# Nanobody design against a DUF1905 domain-containing protein

The site on this DUF1905 domain-containing protein posed a mixed chemical problem. Aromatic rings on its strands and an adjoining loop offered nonpolar surface to bury, but they lay beside arginine and serine side chains that needed water or polar partners. All structures and binding effects described here came from computational prediction, not laboratory measurement.

Target sequence: MIITFEAELWSWTARRADSWTFVSLPTDVSEEIRELPGPPRRGFGSLRVRVTVGDSTWATSIFPDKERSCYVLPVKRSIREAEAIEAGDVTTVRLELLD

Starting nanobody (VHH): QVQLVESGGGLVQPGGSLRLSCAASGFTSGGWKVEAMGWFRQAPGQGLEAVAAILLDFPMTYYADSVKGRFTISRDNSKNTLYLQMNSLRAEDTAVYYCAAEAYSLTNPAITYVYWGQGTLVTVSS

Modelled complex:
């Protein structure tokens, strides 16, 4: 399954001033993923994905976020630097479920 | 060989505290990258419930609503050890607690597996 969407990067700030940057998958996309046929999700509900943003392609996971009712995708610093993007920017995300 | 070994369970009075530990070993040498770790529990006659989880590369944590504010998950990165600090324990927290690690294969990152410990019993009773 391959999904393309636009999403805004946002920062999760810990109390210790650490920051992590994410995109949220659209709610409708997140619901579609949750409804895919197959066995119940095991573990903590994460899914392996291949992600393309700009010229960068990498493998990572998306994680369910109960408070946002969606999956979230971490965007590590090396990717943000390579693509010159930061929290508040909107980017196009191509996401392939790896299973 | 991949192993998860829990310790710290026991009998405690309501309102008491316990700290569970889970020592992890053999993942990297076994060709696995651990992405998340956490605790599940199973009370008598109940299904398996996710209690708390922590992502190893990101400062994200998860807590079941029933334990939020009472339990704290943490990890000692240098020792590859996961902890669960359980405060203000209640009778309904009585369960077998399992350490779990969610990992992906270093040679094929699409392949994932959840490794489980043997479990440690926590009994909260007067």
């Amino acid at each position: 399954m391959i999904i393309t969407f636009e999403a805004e990067l946002w920062s999760w700030t810990a109390r210790r001033a650490d920051s992590w940057t994410f995109v949220s998958l659209p709610t409708d996309v997140s619901e579609e993923i949750r409804e895919l046929p197959g066995p119940p999700r095991r573990g903590f509900g994460s899914l392996r994905v291949r992600v393309t943003v700009g010229d960068s392609t990498w493998a990572t996971s998306i994680f369910p976020d109960k408070e946002r009712s969606c999956y979230v995708l971490p965007v590590k610093r090396s990717i943000r630097e390579a693509e010159a993007i930061e929290a508040g920017d909107v980017t196009t995300v191509r996401l392939e479920l790896l299973d | 060989q991949v192993q998860l070994v829990e310790s710290g369970g026991g009998l405690v009075q309501p309102g008491g505290s316990l700290r569970l530990s889970c020592a992890a070993s053999g993942f990297t040498s076994g060709g696995w990258k651990v992405e998340a770790m956490g605790w599940f529990r199973q009370a008598p006659g109940q299904g398996l419930e996710a209690v708390a989880a922590i992502l190893l590369d990101f400062p994200m944590t998860y807590y079941a609503d029933s334990v939020k504010g009472r339990f704290t998950i943490s990890r000692d990165n240098s020792k590859n050890t996961l902890y669960l600090q359980m405060n203000s324990l209640r009778a309904e927290d009585t369960a077998v607690y399992y350490c779990a690690a969610e990992a992906y294969s270093l040679t094929n990152p699409a392949i994932t597996y959840v490794y489980w410990g043997q479990g440690t019993l926590v009994t909260v009773s007067s």

Numbering is sequential along each chain, with no antibody scheme, and residues belong to the binder unless assigned to the target. In the starting model, CDR1 residue E35 formed a salt bridge with target R48, CDR2 covered the aromatic patch, and CDR3 ran along the target from R42 to R48. Each variant was made from and compared with the best design so far, called the parent.

## 1. A52→V, A53→I, L55→D

The predicted effect of A52→V, A53→I and L55→D was a large reduction in target engagement. In the parent, framework A52 grazed target F44, while CDR2 residues A53 and L55 lay against target F44 and F63, respectively. The variant could not be placed reliably. Burying a carboxylate beside an aromatic ring was a plausible cost, as was crowding by the two larger side chains.

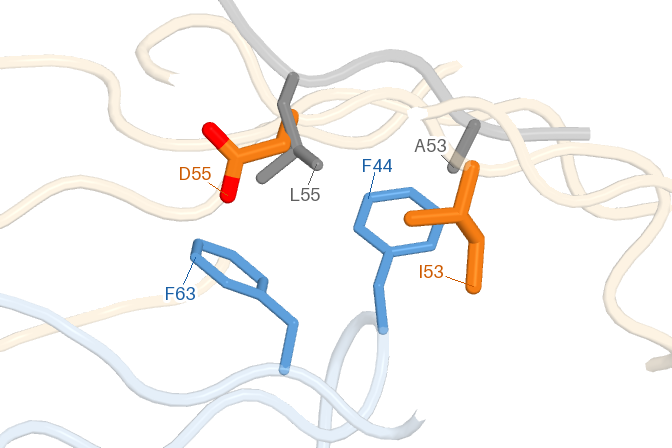
A53→I and L55→D laid onto the parent's pose near target F44 and F63, with old side chains gray, new ones orange and target residues blue. Here and below, any dashes link polar atoms that lie close in one sampled model; the discussion ignores those that don't recur across predictions.

## 2. V114→T

Predicted binding after V114→T was worse than the parent's. This CDR3 valine had rested against target R42 and G43, and no dependable pose emerged for the variant. Threonine is nearly the same shape, so trading a methyl for a hydroxyl may have spoiled a nonpolar contact.

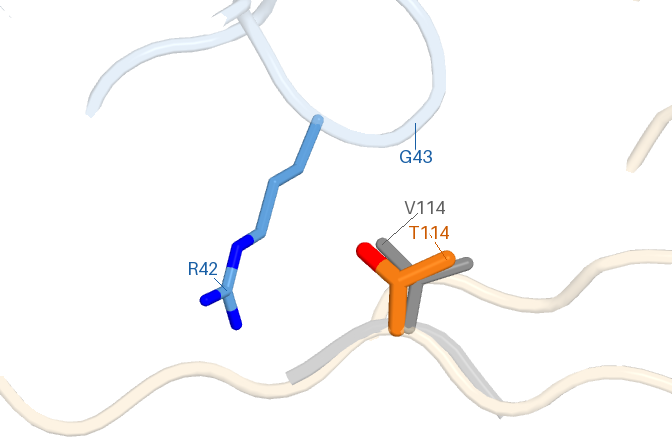
V114→T beside target R42 and G43.

## 3. Y104→W, T112→S, V114→A

As a result of Y104→W, T112→S and V114→A, all in CDR3, computed affinity decreased. Y104 and T112 had both leaned on target R48, and V114 on the preceding loop. The new pose was uncertain, and any cost of the larger ring could not be separated from that of trimming the other two residues.

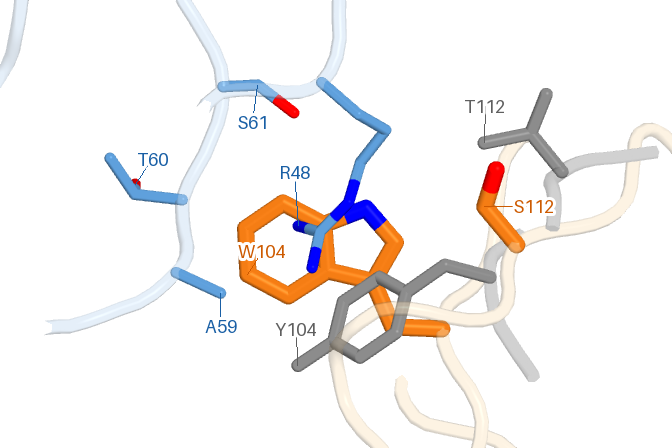
Y104→W and T112→S near target R48, A59, T60 and S61.

## 4. L56→I, M60→L, T107→V

With L56→I, M60→L and T107→V in place, modelled binding fell. Only M60, in CDR2, had made steady contact, against target F22 and V72. Branched leucine may have fitted there less well than flexible methionine, although the variant had no trustworthy pose and the other mutations could have altered the loops.

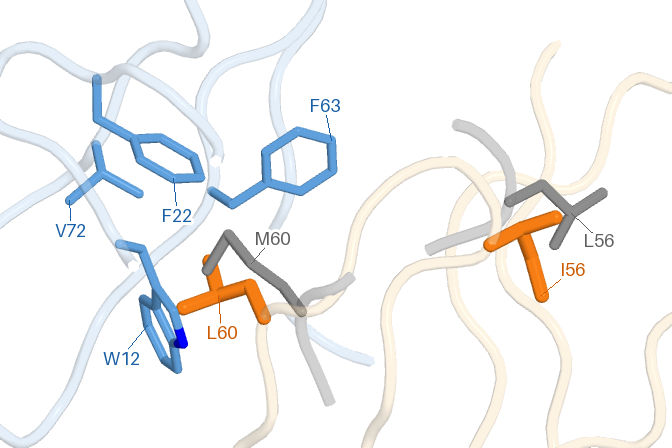
M60→L and L56→I with target W12, F22, F63 and V72.

## 5. L56→F, Y104→F, V114→A

Together, L56→F, Y104→F and V114→A reduced predicted target engagement. They enlarged a CDR2 residue without a steady partner, removed the hydroxyl from the ring against target R48, and shortened the side chain beside target R42 and G43. The new contacts were unresolved. V114→A was shared with variant 3, but neither variant isolated it.

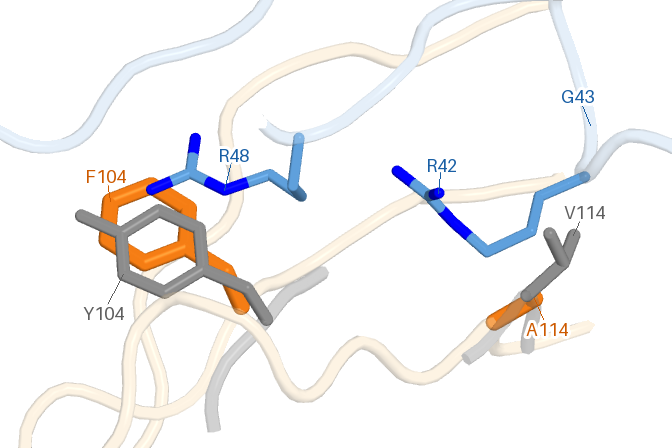
V114→A and Y104→F near target R42, G43 and R48.

## 6. T112→I

After T112→I, predicted binding was better than the parent's. Isoleucine kept this CDR3 position against target R48 and also reached target S46. Elsewhere, Y62 met target K66, and E102 gained packing against target F44 and a hydrogen bond to the target G45 backbone. The longer nonpolar side chain probably covered the arginine's aliphatic stem more fully. This variant became the parent.

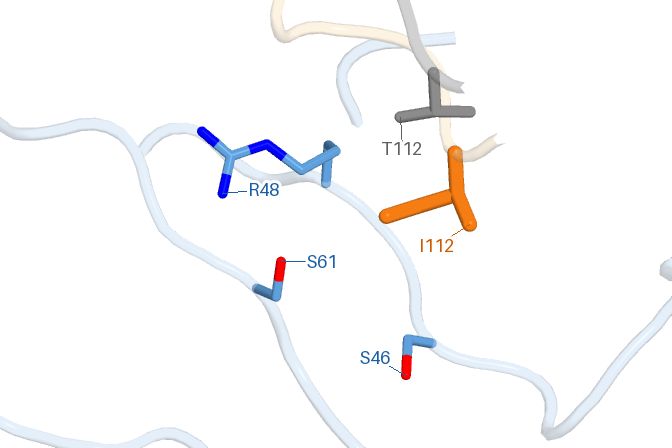
T112→I beside target S46, R48 and S61.

## 7. L55→F, A103→E, Y113→R

As a result of L55→F, A103→E and Y113→R, expected affinity decreased. L55 had touched target F63, whereas CDR3 residues A103 and Y113 had no consistent target partner. Without a reliable pose, the loss could not be assigned to the larger ring or either new charge.

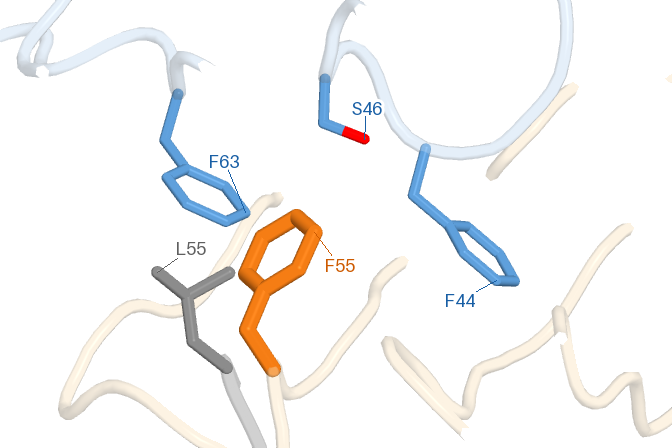
L55→F with target F44, S46 and F63.

## 8. Y113→R

With Y113→R alone in place, predicted binding fell sharply. Contacts did not explain this, since Y113 had no steady ones with the target and the variant's placement was uncertain. The tyrosine may have supported the shape of CDR3 between I112 and V114.

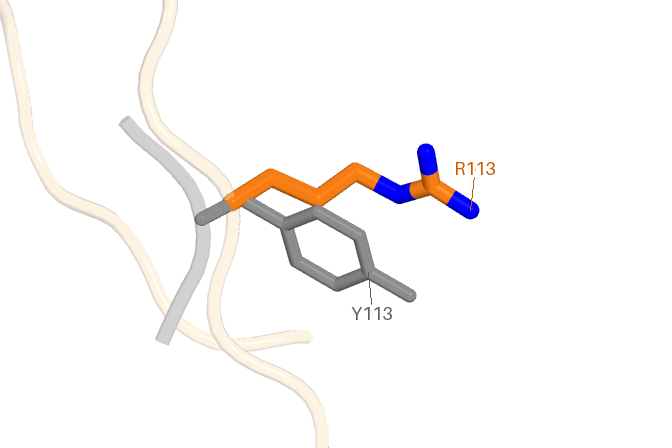
Y113→R, with no target residue close enough to draw.

## 9. A53→V, L55→I, I112→F

The computed effect of A53→V, L55→I and I112→F was reduced target engagement. V53 and I55 still met target F44 and F63, while F112 kept target R48 but lost target S46. E102 lost its contact with target G43 and its hydrogen bonds to the target backbone at F44 and G45. Added bulk may have shifted the binder along this loop, outweighing new contacts of A36 with target F44 and M60 with target W12.

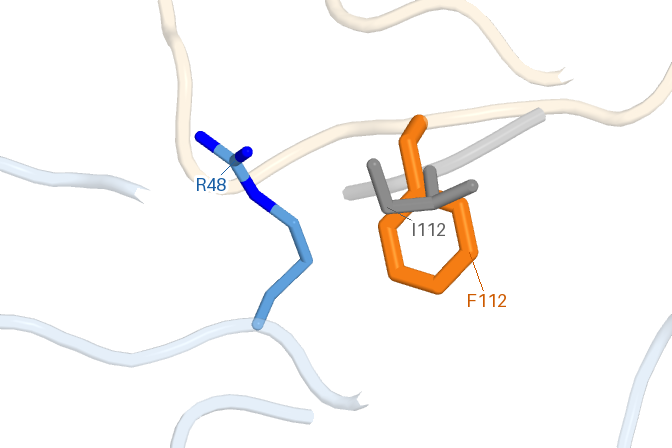
I112→F beside target R48, with the parent laid onto the variant's pose.

## 10. V34→I, T107→V, I112→R

Modelled binding after V34→I, T107→V and I112→R was far worse than the parent's. V34 in CDR1 and T107 in CDR3 had lacked stable target contacts, while I112 had lain against target S46 and R48. Repulsion between the new arginine and the target's was a reasonable suspect, though there was no firm pose to check it against.

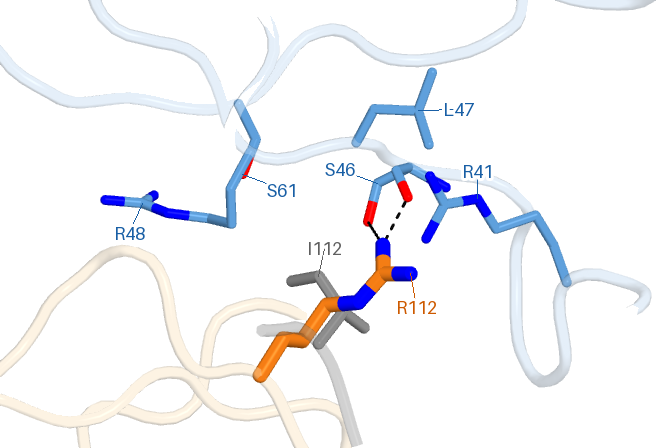
I112→R among target R41, S46, L47, R48 and S61.

## 11. L55→F

As a result of L55→F alone, predicted affinity decreased. Phenylalanine met target F63 just as leucine had and gained no other partner. In this parent, the ring apparently added bulk without finding more surface to cover.

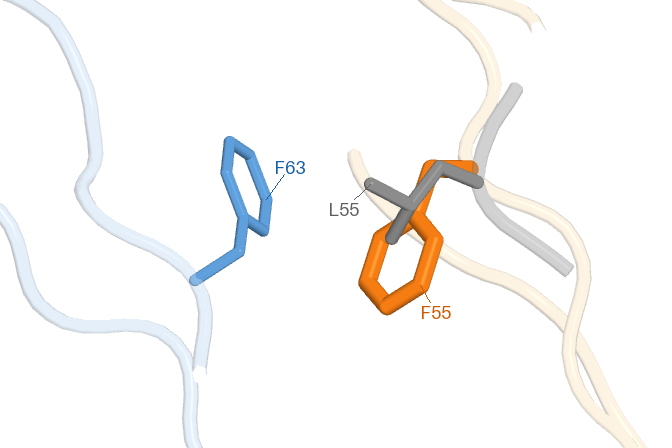
L55→F beside target F63.

## 12. I111→L

With I111→L in place, computed binding fell. This CDR3 isoleucine had only brushed target R48 and D99, and leucine made no steady contact. M60 gained target W12 while E102 lost target G43, which hinted at a small rearrangement but did not clearly explain the result.

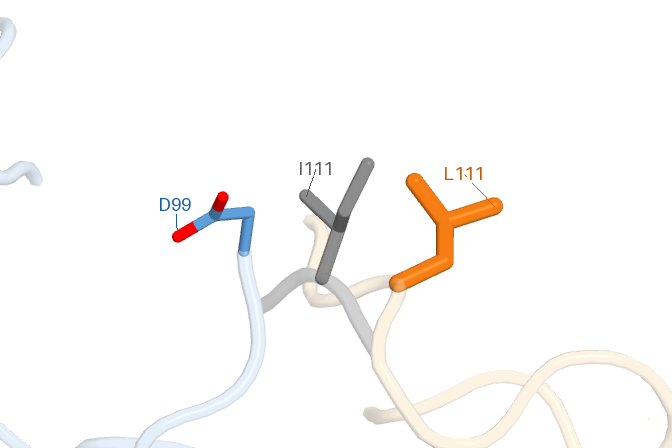
I111→L near target D99.

## 13. L55→F, A110→G, V114→Y

The combination of L55→F, A110→G and V114→Y improved predicted target engagement. F55 now reached target F44 and S46 as well as F63. In CDR3, G110 gave up alanine's packing against target L98, and Y114 only skimmed the loop where valine had rested. A36 and A50 gained target F44, and P59 gained target F22, while E35, F58 and M60 lost target F63, F22 and V72, respectively.

Because L55→F alone had been unfavorable, the CDR3 changes may have let the ring settle differently, although their separate contributions were unknown. All three mutations were carried forward.

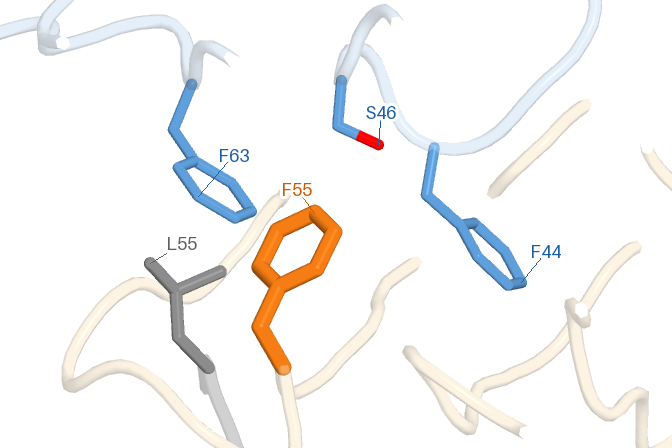
L55→F among target F44, S46 and F63.

## 14. Y104→G

Predicted binding after Y104→G was far worse than that of the new parent. The tyrosine had lain against target R48, and without it the binder had no well-defined pose. Glycine probably both uncovered the arginine and loosened CDR3.

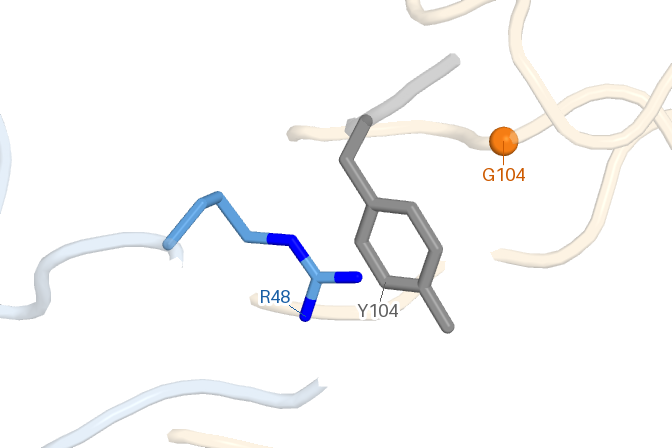
Y104→G laid onto the parent's pose beside target R48.

## 15. D57→N, A103→E, I111→L

As a result of D57→N, A103→E and I111→L, modelled affinity increased. In CDR2, N57 grazed target W20 just as aspartate had. Neither E103 nor L111 made steady target contact, and P59 lost target F22, so the contacts did not account for the gain. Removing a charge near the tryptophan was one possible reason. All three entered the parent, although I111→L alone had been unfavorable earlier.

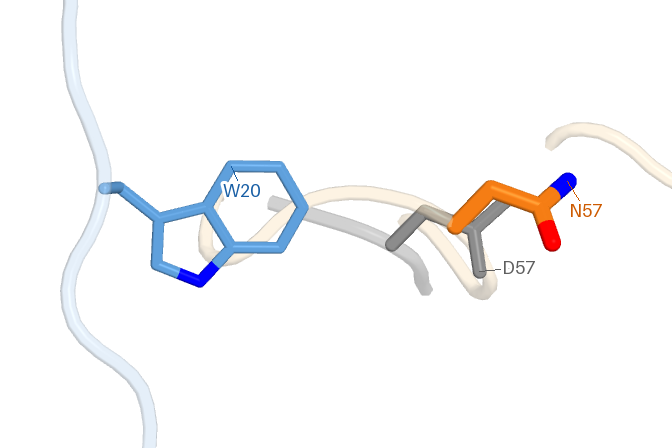
D57→N near target W20.

## 16. Y104→H, I112→V, Y114→W

With Y104→H, I112→V and Y114→W in place, predicted binding fell steeply. H104 stayed against target R48 and hydrogen-bonded to it, but the shorter V112 scarcely reached that residue. W114 met target F44, and E35 and E102 gained salt bridges to target R42. These additions may have been outweighed by poorer coverage of target R48, since exposed polar contacts often add little in water.

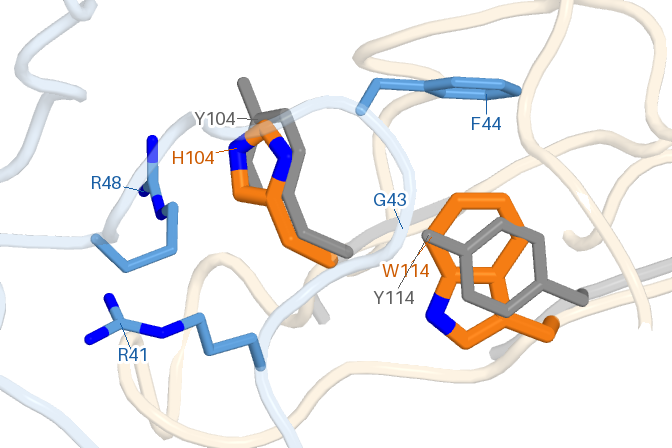
Y114→W and Y104→H with target R41, G43, F44 and R48.

## 17. F55→L, Y104→V, L111→I

The expected effect of F55→L, Y104→V and L111→I was a large reduction in target engagement. Two rings were removed, one from target F44, S46 and F63 and the other from target R48, while L111 had lacked a steady partner. No credible pose was found. The result was consistent with variant 14, but the two reversions may also have contributed.

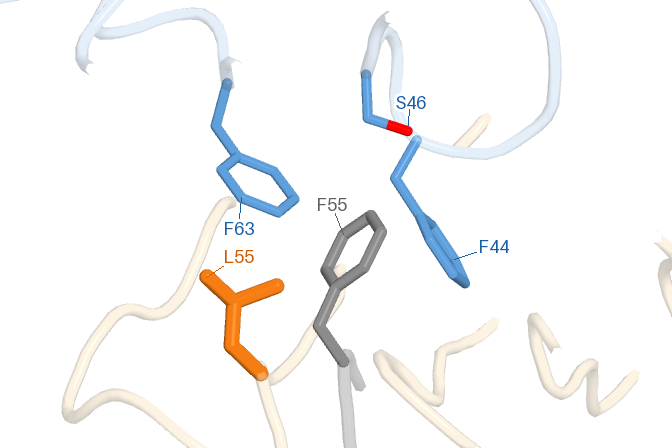
F55→L near target F44, S46 and F63.

## The resulting design

Variant 15 was the best overall, carrying L55→F, D57→N, A103→E, A110→G, I111→L, T112→I and V114→Y. Its predicted binding was far better than the starting design's, and its interface was modelled with moderate confidence.

Final sequence: QVQLVESGGGLVQPGGSLRLSCAASGFTSGGWKVEAMGWFRQAPGQGLEAVAAIFLNFPMTYYADSVKGRFTISRDNSKNTLYLQMNSLRAEDTAVYYCAAEEYSLTNPGLIYYYWGQGTLVTVSS

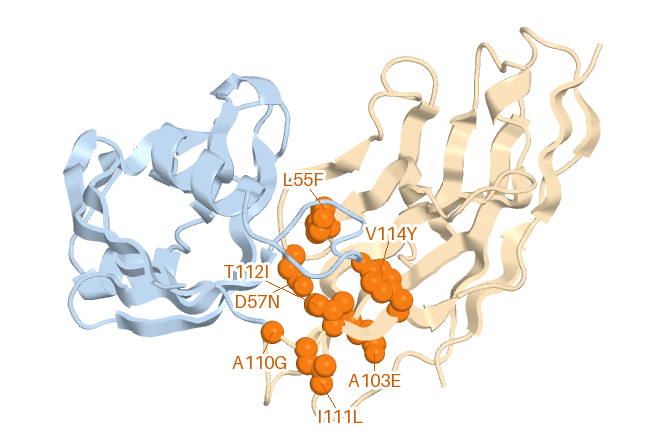
The whole final complex, with the target pale blue, the binder pale orange and side chains that differ from the start as orange spheres.

## What the predictions favored

The predictions favored a close fit around two target residues. Target R48 took a salt bridge from E35, a backbone hydrogen bond from P109, and packing from Y104 and I112. Tyrosine at 104 and isoleucine at 112 each had support from a single mutation, pointing to an aromatic ring paired with a medium-sized aliphatic side chain.

Target F44 was surrounded by small residues (A36, A50, A53), aromatic ones (F40, F55, Y62) and E102. Phenylalanine at 55 was favored only in designs that also carried G110 and Y114. Nonpolar F58, P59 and M60 covered the target patch of W12, W20, F22 and F63, and acidic D65 paired with target K66.

The predictions argued most directly against glycine at 104, threonine at 114 and arginine at 113, even though that last position had no steady target contact. Charge at 55 or 112, extra bulk at 53 and other replacements for Y104 also appeared best avoided, on the weaker evidence of combined mutations.